# Fitting a minibinder to a CBS domain-containing protein

The binder covered a mostly helical surface of its target, a CBS domain-containing protein from Bacteria candidate phyla. Alanine, leucine and methionine side chains lay there alongside arginines and other polar residues. A 64-residue minibinder faced this surface with four strands.

Target sequence: MMADTKSVAPDTSIAAALALMRPGGVRHLAVLDGSDFRGVVSNGDYRRLLERTPPDERMPKLAEMTVAQIMTPRESLVTARPNISLALAARLMIAKRIACLPIMDRFGRLVGLLDQKDVVAALLETLERKAPHQHNGKGMLSRR

Starting binder sequence: MRLIDVIVEEMDGKIYFILLFEEEDPETGDLYNVPEAWEYNEKTNKFKPYYGPLKRPYTRRRRR

The predicted pose of the binder on its target:
């Protein structure tokens, strides 16, 4: 569930980082300076930057500015421990209106990023593993 | 003209940034999607305008 975390260095250009978000790719990137977690950058951060940028400056800014300049810094992020339950993670993301939940170990190191899609997928898998009597098919084979 | 999306596509091994704008026809009030495409060179970190075909049409919207 957290195995597909992508990261970039703080001095990575916005263009290079955005290119990692190709269709079907990640929507959030961790910003790491070595092992030091600095923040998260998302598609929303890019869109907001470009919206506020005069047209003739947009592509130069993507090439010249860094992810550190537009990211949500670590201090501003809601984070969780690895043992957070899926239900609690979902509740937290809804209540705080967040699309990404960084998972930090007890030493303050990033161990993963949990996005809304990951949480939904994991919850659906859990519900489908529940008692077979809630499944309307004929194959209640696990009873035996 | 308002930027409504930034799309990254890969076509024929090349990377393209597509800025999708919404524009209003001042006479009719109709809203149109207007794509602006740029080829991105990962090795040089540079863009150049792209005027060729795209993987999908970025079609006009009809009036709201």

All structures and effects on binding described here were predicted by computer, not measured in a laboratory. Each mutant was made by swapping binder residues in the best design so far.

## Mutant 1

Swapping valine 8 to isoleucine and phenylalanine 47 to histidine decreased predicted affinity sharply. Val8, on the first strand, had rested against target Leu18 and Arg22, and Phe47, on the fourth, against target Ala15, Met59 and Leu62. The mutant could not be placed reliably, and neither swap could be blamed alone.

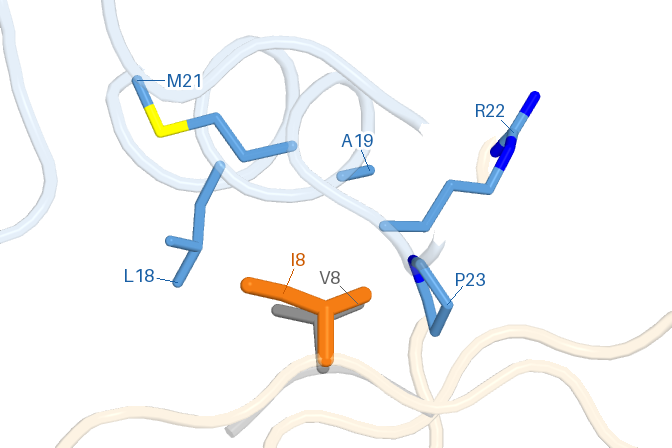
Valine 8 to isoleucine near target Leu18 and Arg22, with the old side chain gray, the new one orange and target residues blue. Each close-up shows one of several predicted models, with close polar atoms joined by dashes; the text counts only contacts that most of the models share.

## Mutant 2

Predicted affinity decreased with the swap of asparagine 45 to phenylalanine. From the fourth strand, Asn45 had hydrogen-bonded to target Ser13 and the backbone of target Ala63. The ring, unable to make those bonds, only grazed Ala63. A new salt bridge between binder Asp5 and target Arg47 apparently did not compensate.

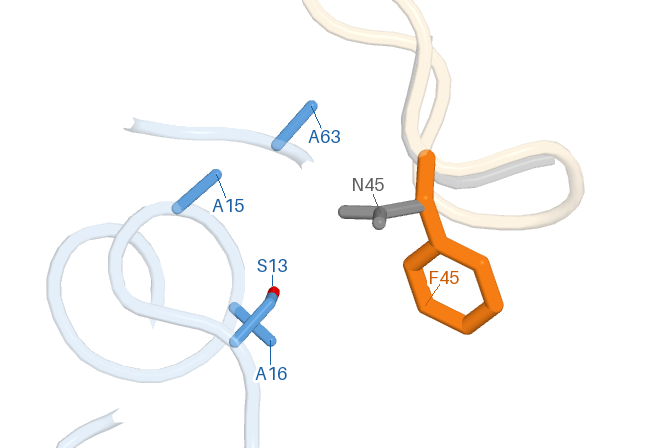
Asparagine 45 to phenylalanine beside target Ser13 and Ala63.

## Mutant 3

Changing aspartate 5 to asparagine left predicted affinity about the same, and the swap was not kept. Both side chains merely brushed target Arg47, suggesting that this first-strand charge mattered little.

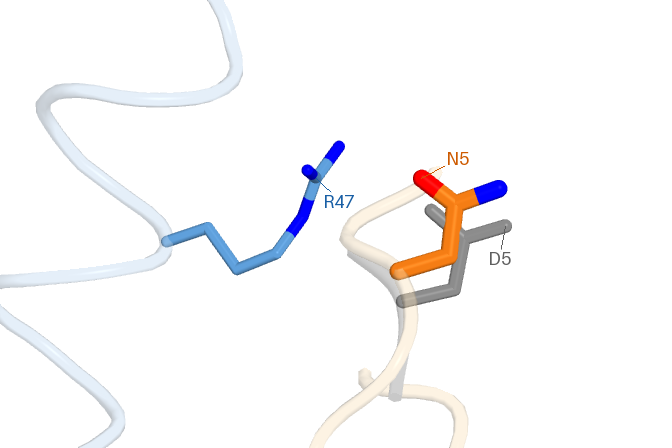
Aspartate 5 to asparagine near target Arg47.

## Mutant 4

The swap of valine 8 to methionine decreased predicted affinity. Methionine still met target Leu18 but lost Arg22, while binder Phe17 parted from target Ala19. The longer side chain may have disturbed the neighboring packing.

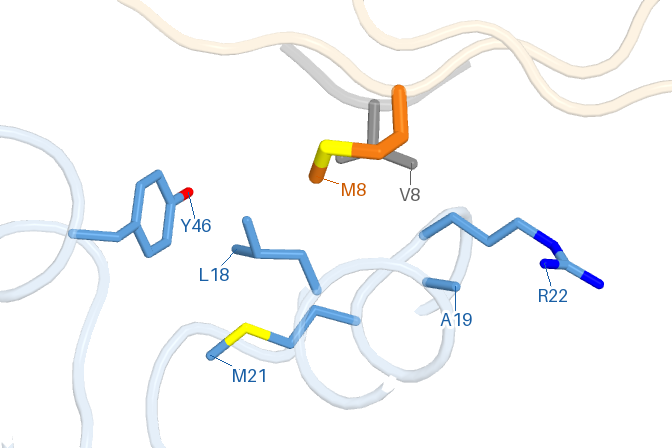
Valine 8 to methionine among target Leu18, Ala19 and Arg22.

## Mutant 5

A large decrease in predicted affinity followed the swap of valine 8 to phenylalanine. No dependable arrangement of the complex emerged, but the space valine had filled beside target Leu18 and Arg22 was plausibly too small for an aromatic ring.

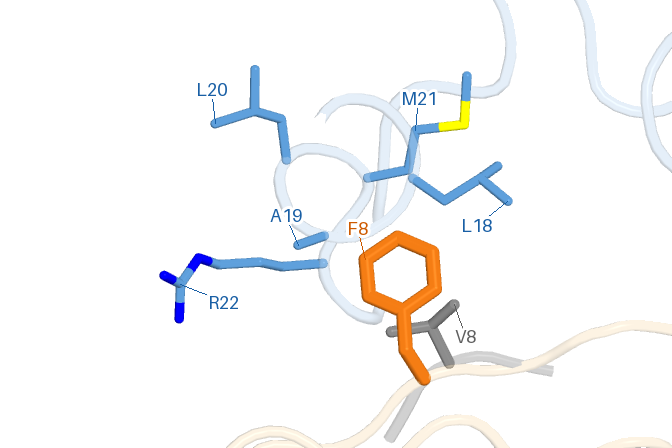
Valine 8 to phenylalanine near target Leu18, Met21 and Arg22.

## Mutant 6

Swapping asparagine 45 to aspartate decreased predicted affinity and left the binder's placement uncertain. Aspartate resembles asparagine in shape, but its charged side chain cannot donate a hydrogen bond, which may have cost the link to the backbone of target Ala63.

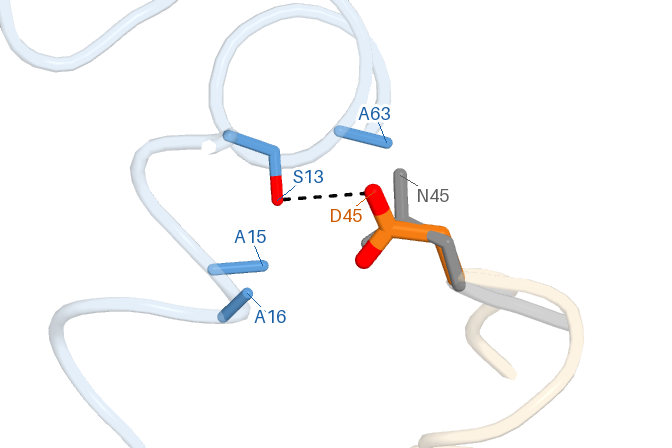
Asparagine 45 to aspartate beside target Ser13 and Ala63.

## Mutant 7

With the first-strand swap of valine 6 to threonine, predicted affinity decreased. Faint contacts with target Leu18 and Leu50 gave way to faint ones with Asn43 and Arg47. A hydroxyl probably suited the leucines less than the methyl it replaced.

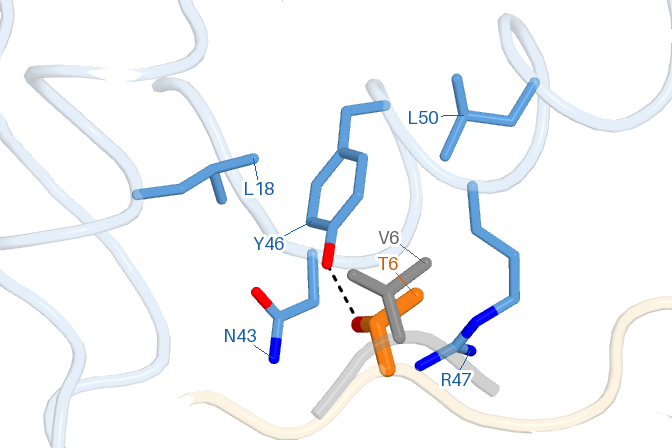
Valine 6 to threonine among target Leu18, Asn43, Arg47 and Leu50.

## Mutant 8

Together, tryptophan 38 to phenylalanine and threonine 59 to serine left predicted affinity essentially unchanged. Either aromatic ring could reach target Met59 from the third strand, and binder Phe17 now touched it too. The binder's loop position 59 made no lasting contact in either form. The starting binder remained the best design so far.

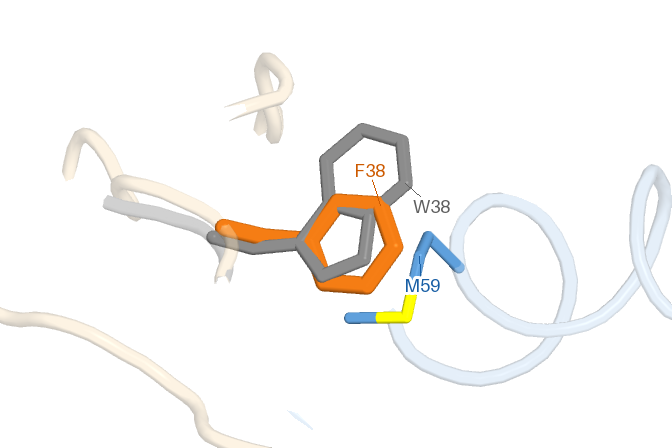
Tryptophan 38 to phenylalanine against target Met59.

## Mutant 9

Swapping isoleucine 15 to valine and phenylalanine 47 to leucine increased predicted affinity. On the second strand, position 15 shifted its contact from target Arg22 to Ala19. Leu47 retained target Met59 and Leu62 but gave up Ala15.

Elsewhere, binder Val6 gained packing against target Tyr46 and Arg47 and a backbone hydrogen bond to Asn43, although some contacts disappeared, including that of binder Leu19 with target Met59. The smaller side chains may have let the strands settle differently. Neither swap was tested alone, and both were carried forward.

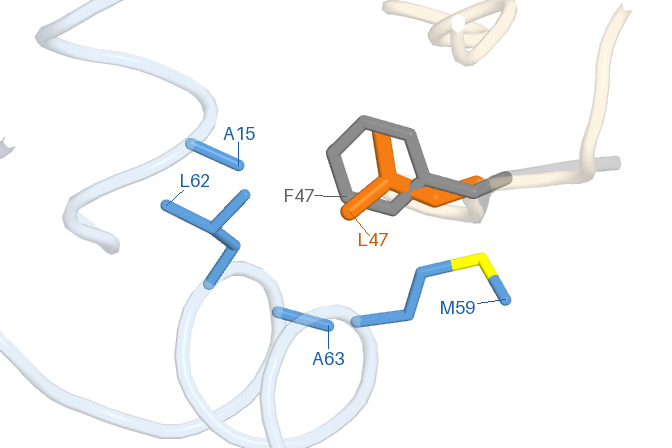
Phenylalanine 47 to leucine near target Ala15, Met59 and Leu62.

## Mutant 10

The pairing of valine 6 to alanine with valine 8 to serine greatly decreased predicted affinity. Ala6 kept the backbone bond to target Asn43 but lost its packing against Leu18, Tyr46 and Arg47. Ser8 traded most of valine's packing for hydrogen bonds to target Leu18, Ala19, Met21 and Arg22. Polar groups must shed water to form such bonds, which may explain why they did not offset the lost nonpolar contact.

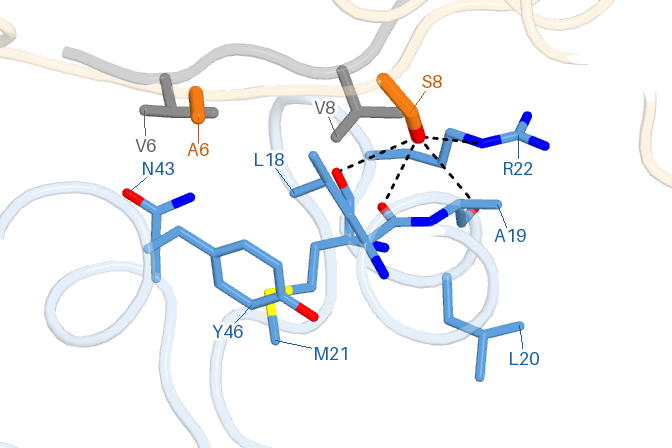
Valine 6 to alanine and valine 8 to serine near target Leu18, Arg22, Asn43 and Tyr46.

## Mutant 11

Changing phenylalanine 17 to isoleucine and tryptophan 38 to aspartate brought a steep decrease in predicted affinity. Phe17, on the second strand, had covered target Ala15, Leu18 and Ala19, while Trp38 had covered target Arg58, Met59 and Leu62. The new complex was too uncertain to interpret, but removing both rings and adding a charge probably made a poor match for this largely hydrophobic patch.

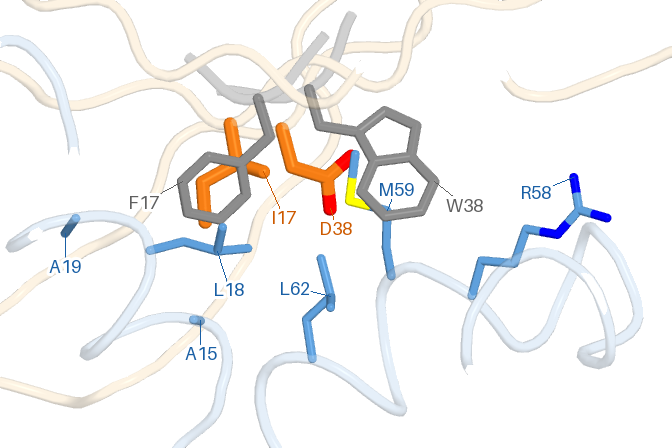
Phenylalanine 17 to isoleucine and tryptophan 38 to aspartate facing target Leu18, Met59 and Leu62.

## Mutant 12

When valine 6 to proline was combined with arginine 56 to glutamine, predicted affinity decreased. Pro6 preserved valine's contacts, and loop position 56 had no stable partner before or after. Binder Asp5 and Glu36 even gained salt bridges to target Arg47 and Arg58, respectively. The contacts did not explain the decrease.

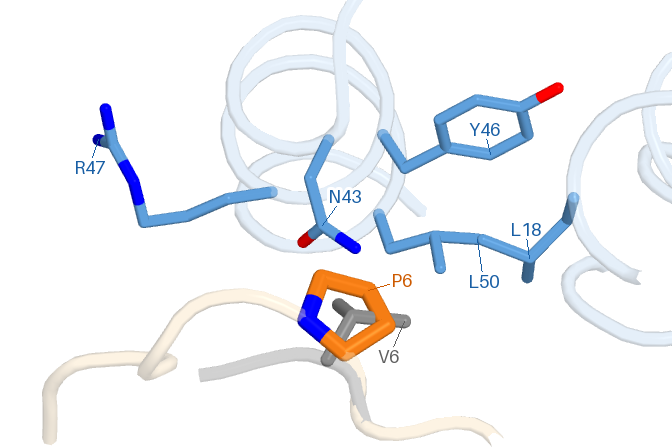
Valine 6 to proline near target Leu18, Asn43, Tyr46 and Arg47.

## Mutant 13

The swap of valine 8 to proline increased predicted affinity. Pro8 lay against target Leu18, Met21 and Arg22, though no longer Ala19. Binder Val6 exchanged target Leu18 for Leu50, and binder Val15 gained target Arg22. The compact, nonpolar ring may have fitted the limited space while stiffening the backbone. This mutant became the best design so far.

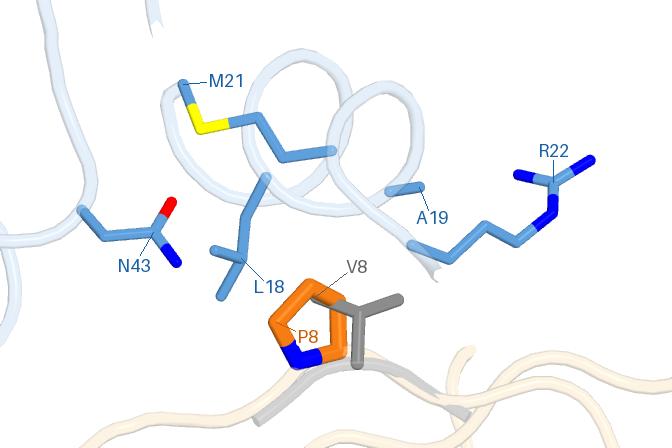
Valine 8 to proline beside target Leu18, Met21 and Arg22.

## Mutant 14

After the swaps of leucine 3 to glutamate and asparagine 45 to glycine, predicted affinity decreased sharply. Leu3 had nestled against target Arg47, Leu50 and Glu51, and Asn45 had bonded to target Ser13 and Ala63. Neither replacement held a steady contact, although binder Ile4 picked up target Leu50, Glu51 and Arg58. Lost packing, repulsion from Glu51 and missing hydrogen bonds could all have contributed.

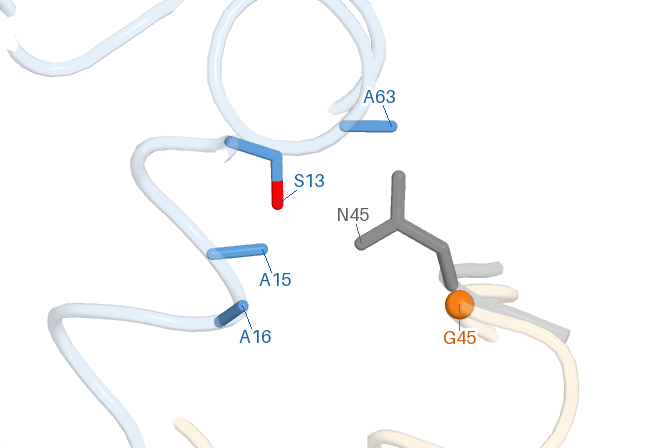
Asparagine 45 to glycine near target Ser13 and Ala63.

## Mutant 15

Changing proline 8 to glutamine decreased predicted affinity. Gln8 still touched target Leu18 and Met21 and added a hydrogen bond to the Leu18 backbone, but both it and binder Val15 lost target Arg22. A longer, polar side chain seemed a poor substitute for compact packing.

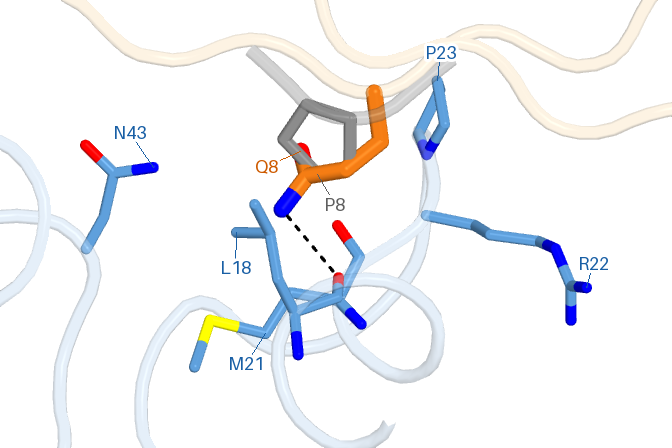
Proline 8 to glutamine among target Leu18, Met21 and Arg22.

## Mutant 16

Aspartate 5 to serine, together with leucine 47 to phenylalanine, made no appreciable difference to predicted affinity, and neither swap was kept. Position 5 still only skimmed target Arg47. The restored Phe47 regained target Ala15, while binder Trp38 lost target Arg58 and Leu62, so gains and losses may have balanced.

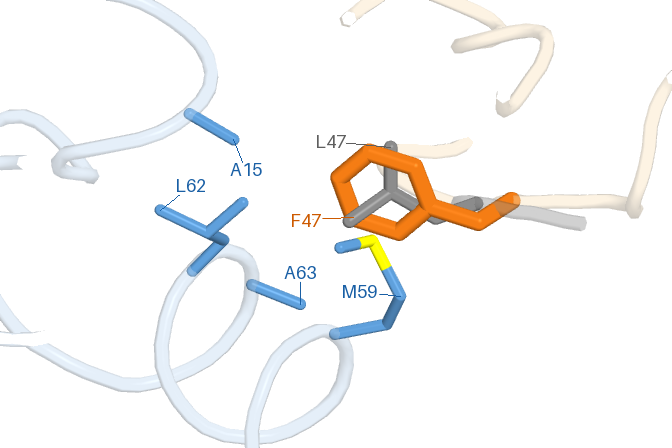
Leucine 47 to phenylalanine against target Ala15, Met59 and Leu62.

## Mutant 17

With the swaps of aspartate 5 to serine and threonine 59 to tyrosine, predicted affinity held roughly level. Like the residues they replaced, Ser5 hardly reached target Arg47 and Tyr59 found no regular partner. The best design so far was retained.

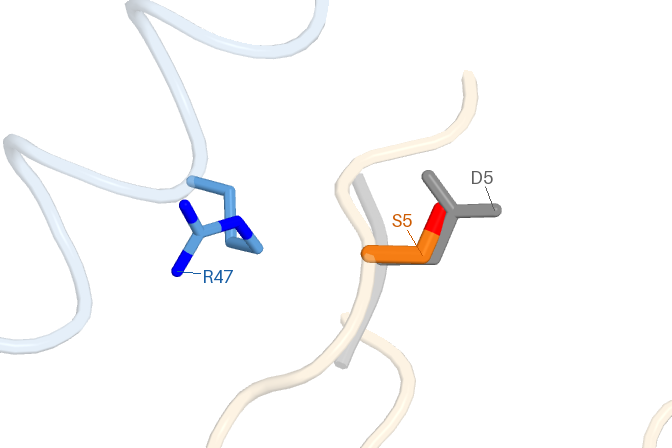
Aspartate 5 to serine near target Arg47.

## The final design and what the target favored

Mutant 13 was the best overall, carrying valine 8 to proline, isoleucine 15 to valine and phenylalanine 47 to leucine. Its predicted affinity was far above that of the starting binder, and its interface was modelled with confidence.

Final binder sequence: MRLIDVIPEEMDGKVYFILLFEEEDPETGDLYNVPEAWEYNEKTNKLKPYYGPLKRPYTRRRRR

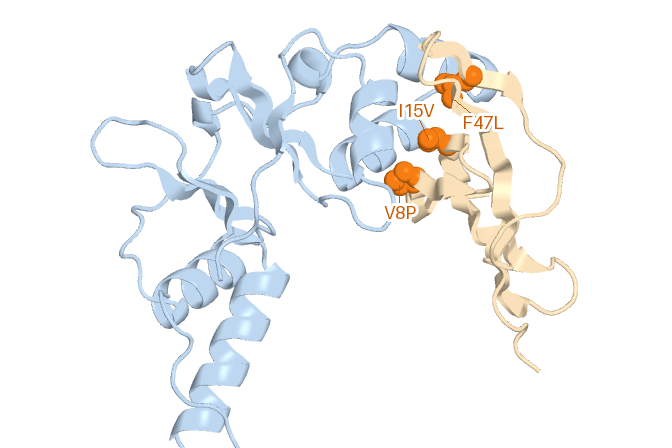
The final complex, with the target pale blue, the binder pale orange and side chains that differ from the start as orange spheres.

The predictions favored a hydrophobic center. Binder Phe17 and Tyr40 covered the helix around target Ala15 and Ala19, while Trp38 and Leu47 met target Met59 and Leu62. Phenylalanine also appeared acceptable at binder positions 38 and 47. This hinted that Val15 contributed to the gain in mutant 9, although that swap was never isolated.

On the binder's first strand, the predictions favored nonpolar Leu3 and Val6 against target Arg47 and Leu50, and a compact nonpolar residue at position 8, with proline ahead of valine. Among the polar contacts, binder Asn45 was preferred for its hydrogen bonds to target Ser13 and Ala63. Binder Glu10 and Glu42 formed salt bridges with target Arg22 but were never varied, while binder positions 5 and 59 tolerated the swaps tried.

The changes to avoid, by these predictions, were long or bulky side chains at position 8, polar replacements for nonpolar packing residues, the joint loss of the rings at positions 17 and 38, and removal of the amide at position 45.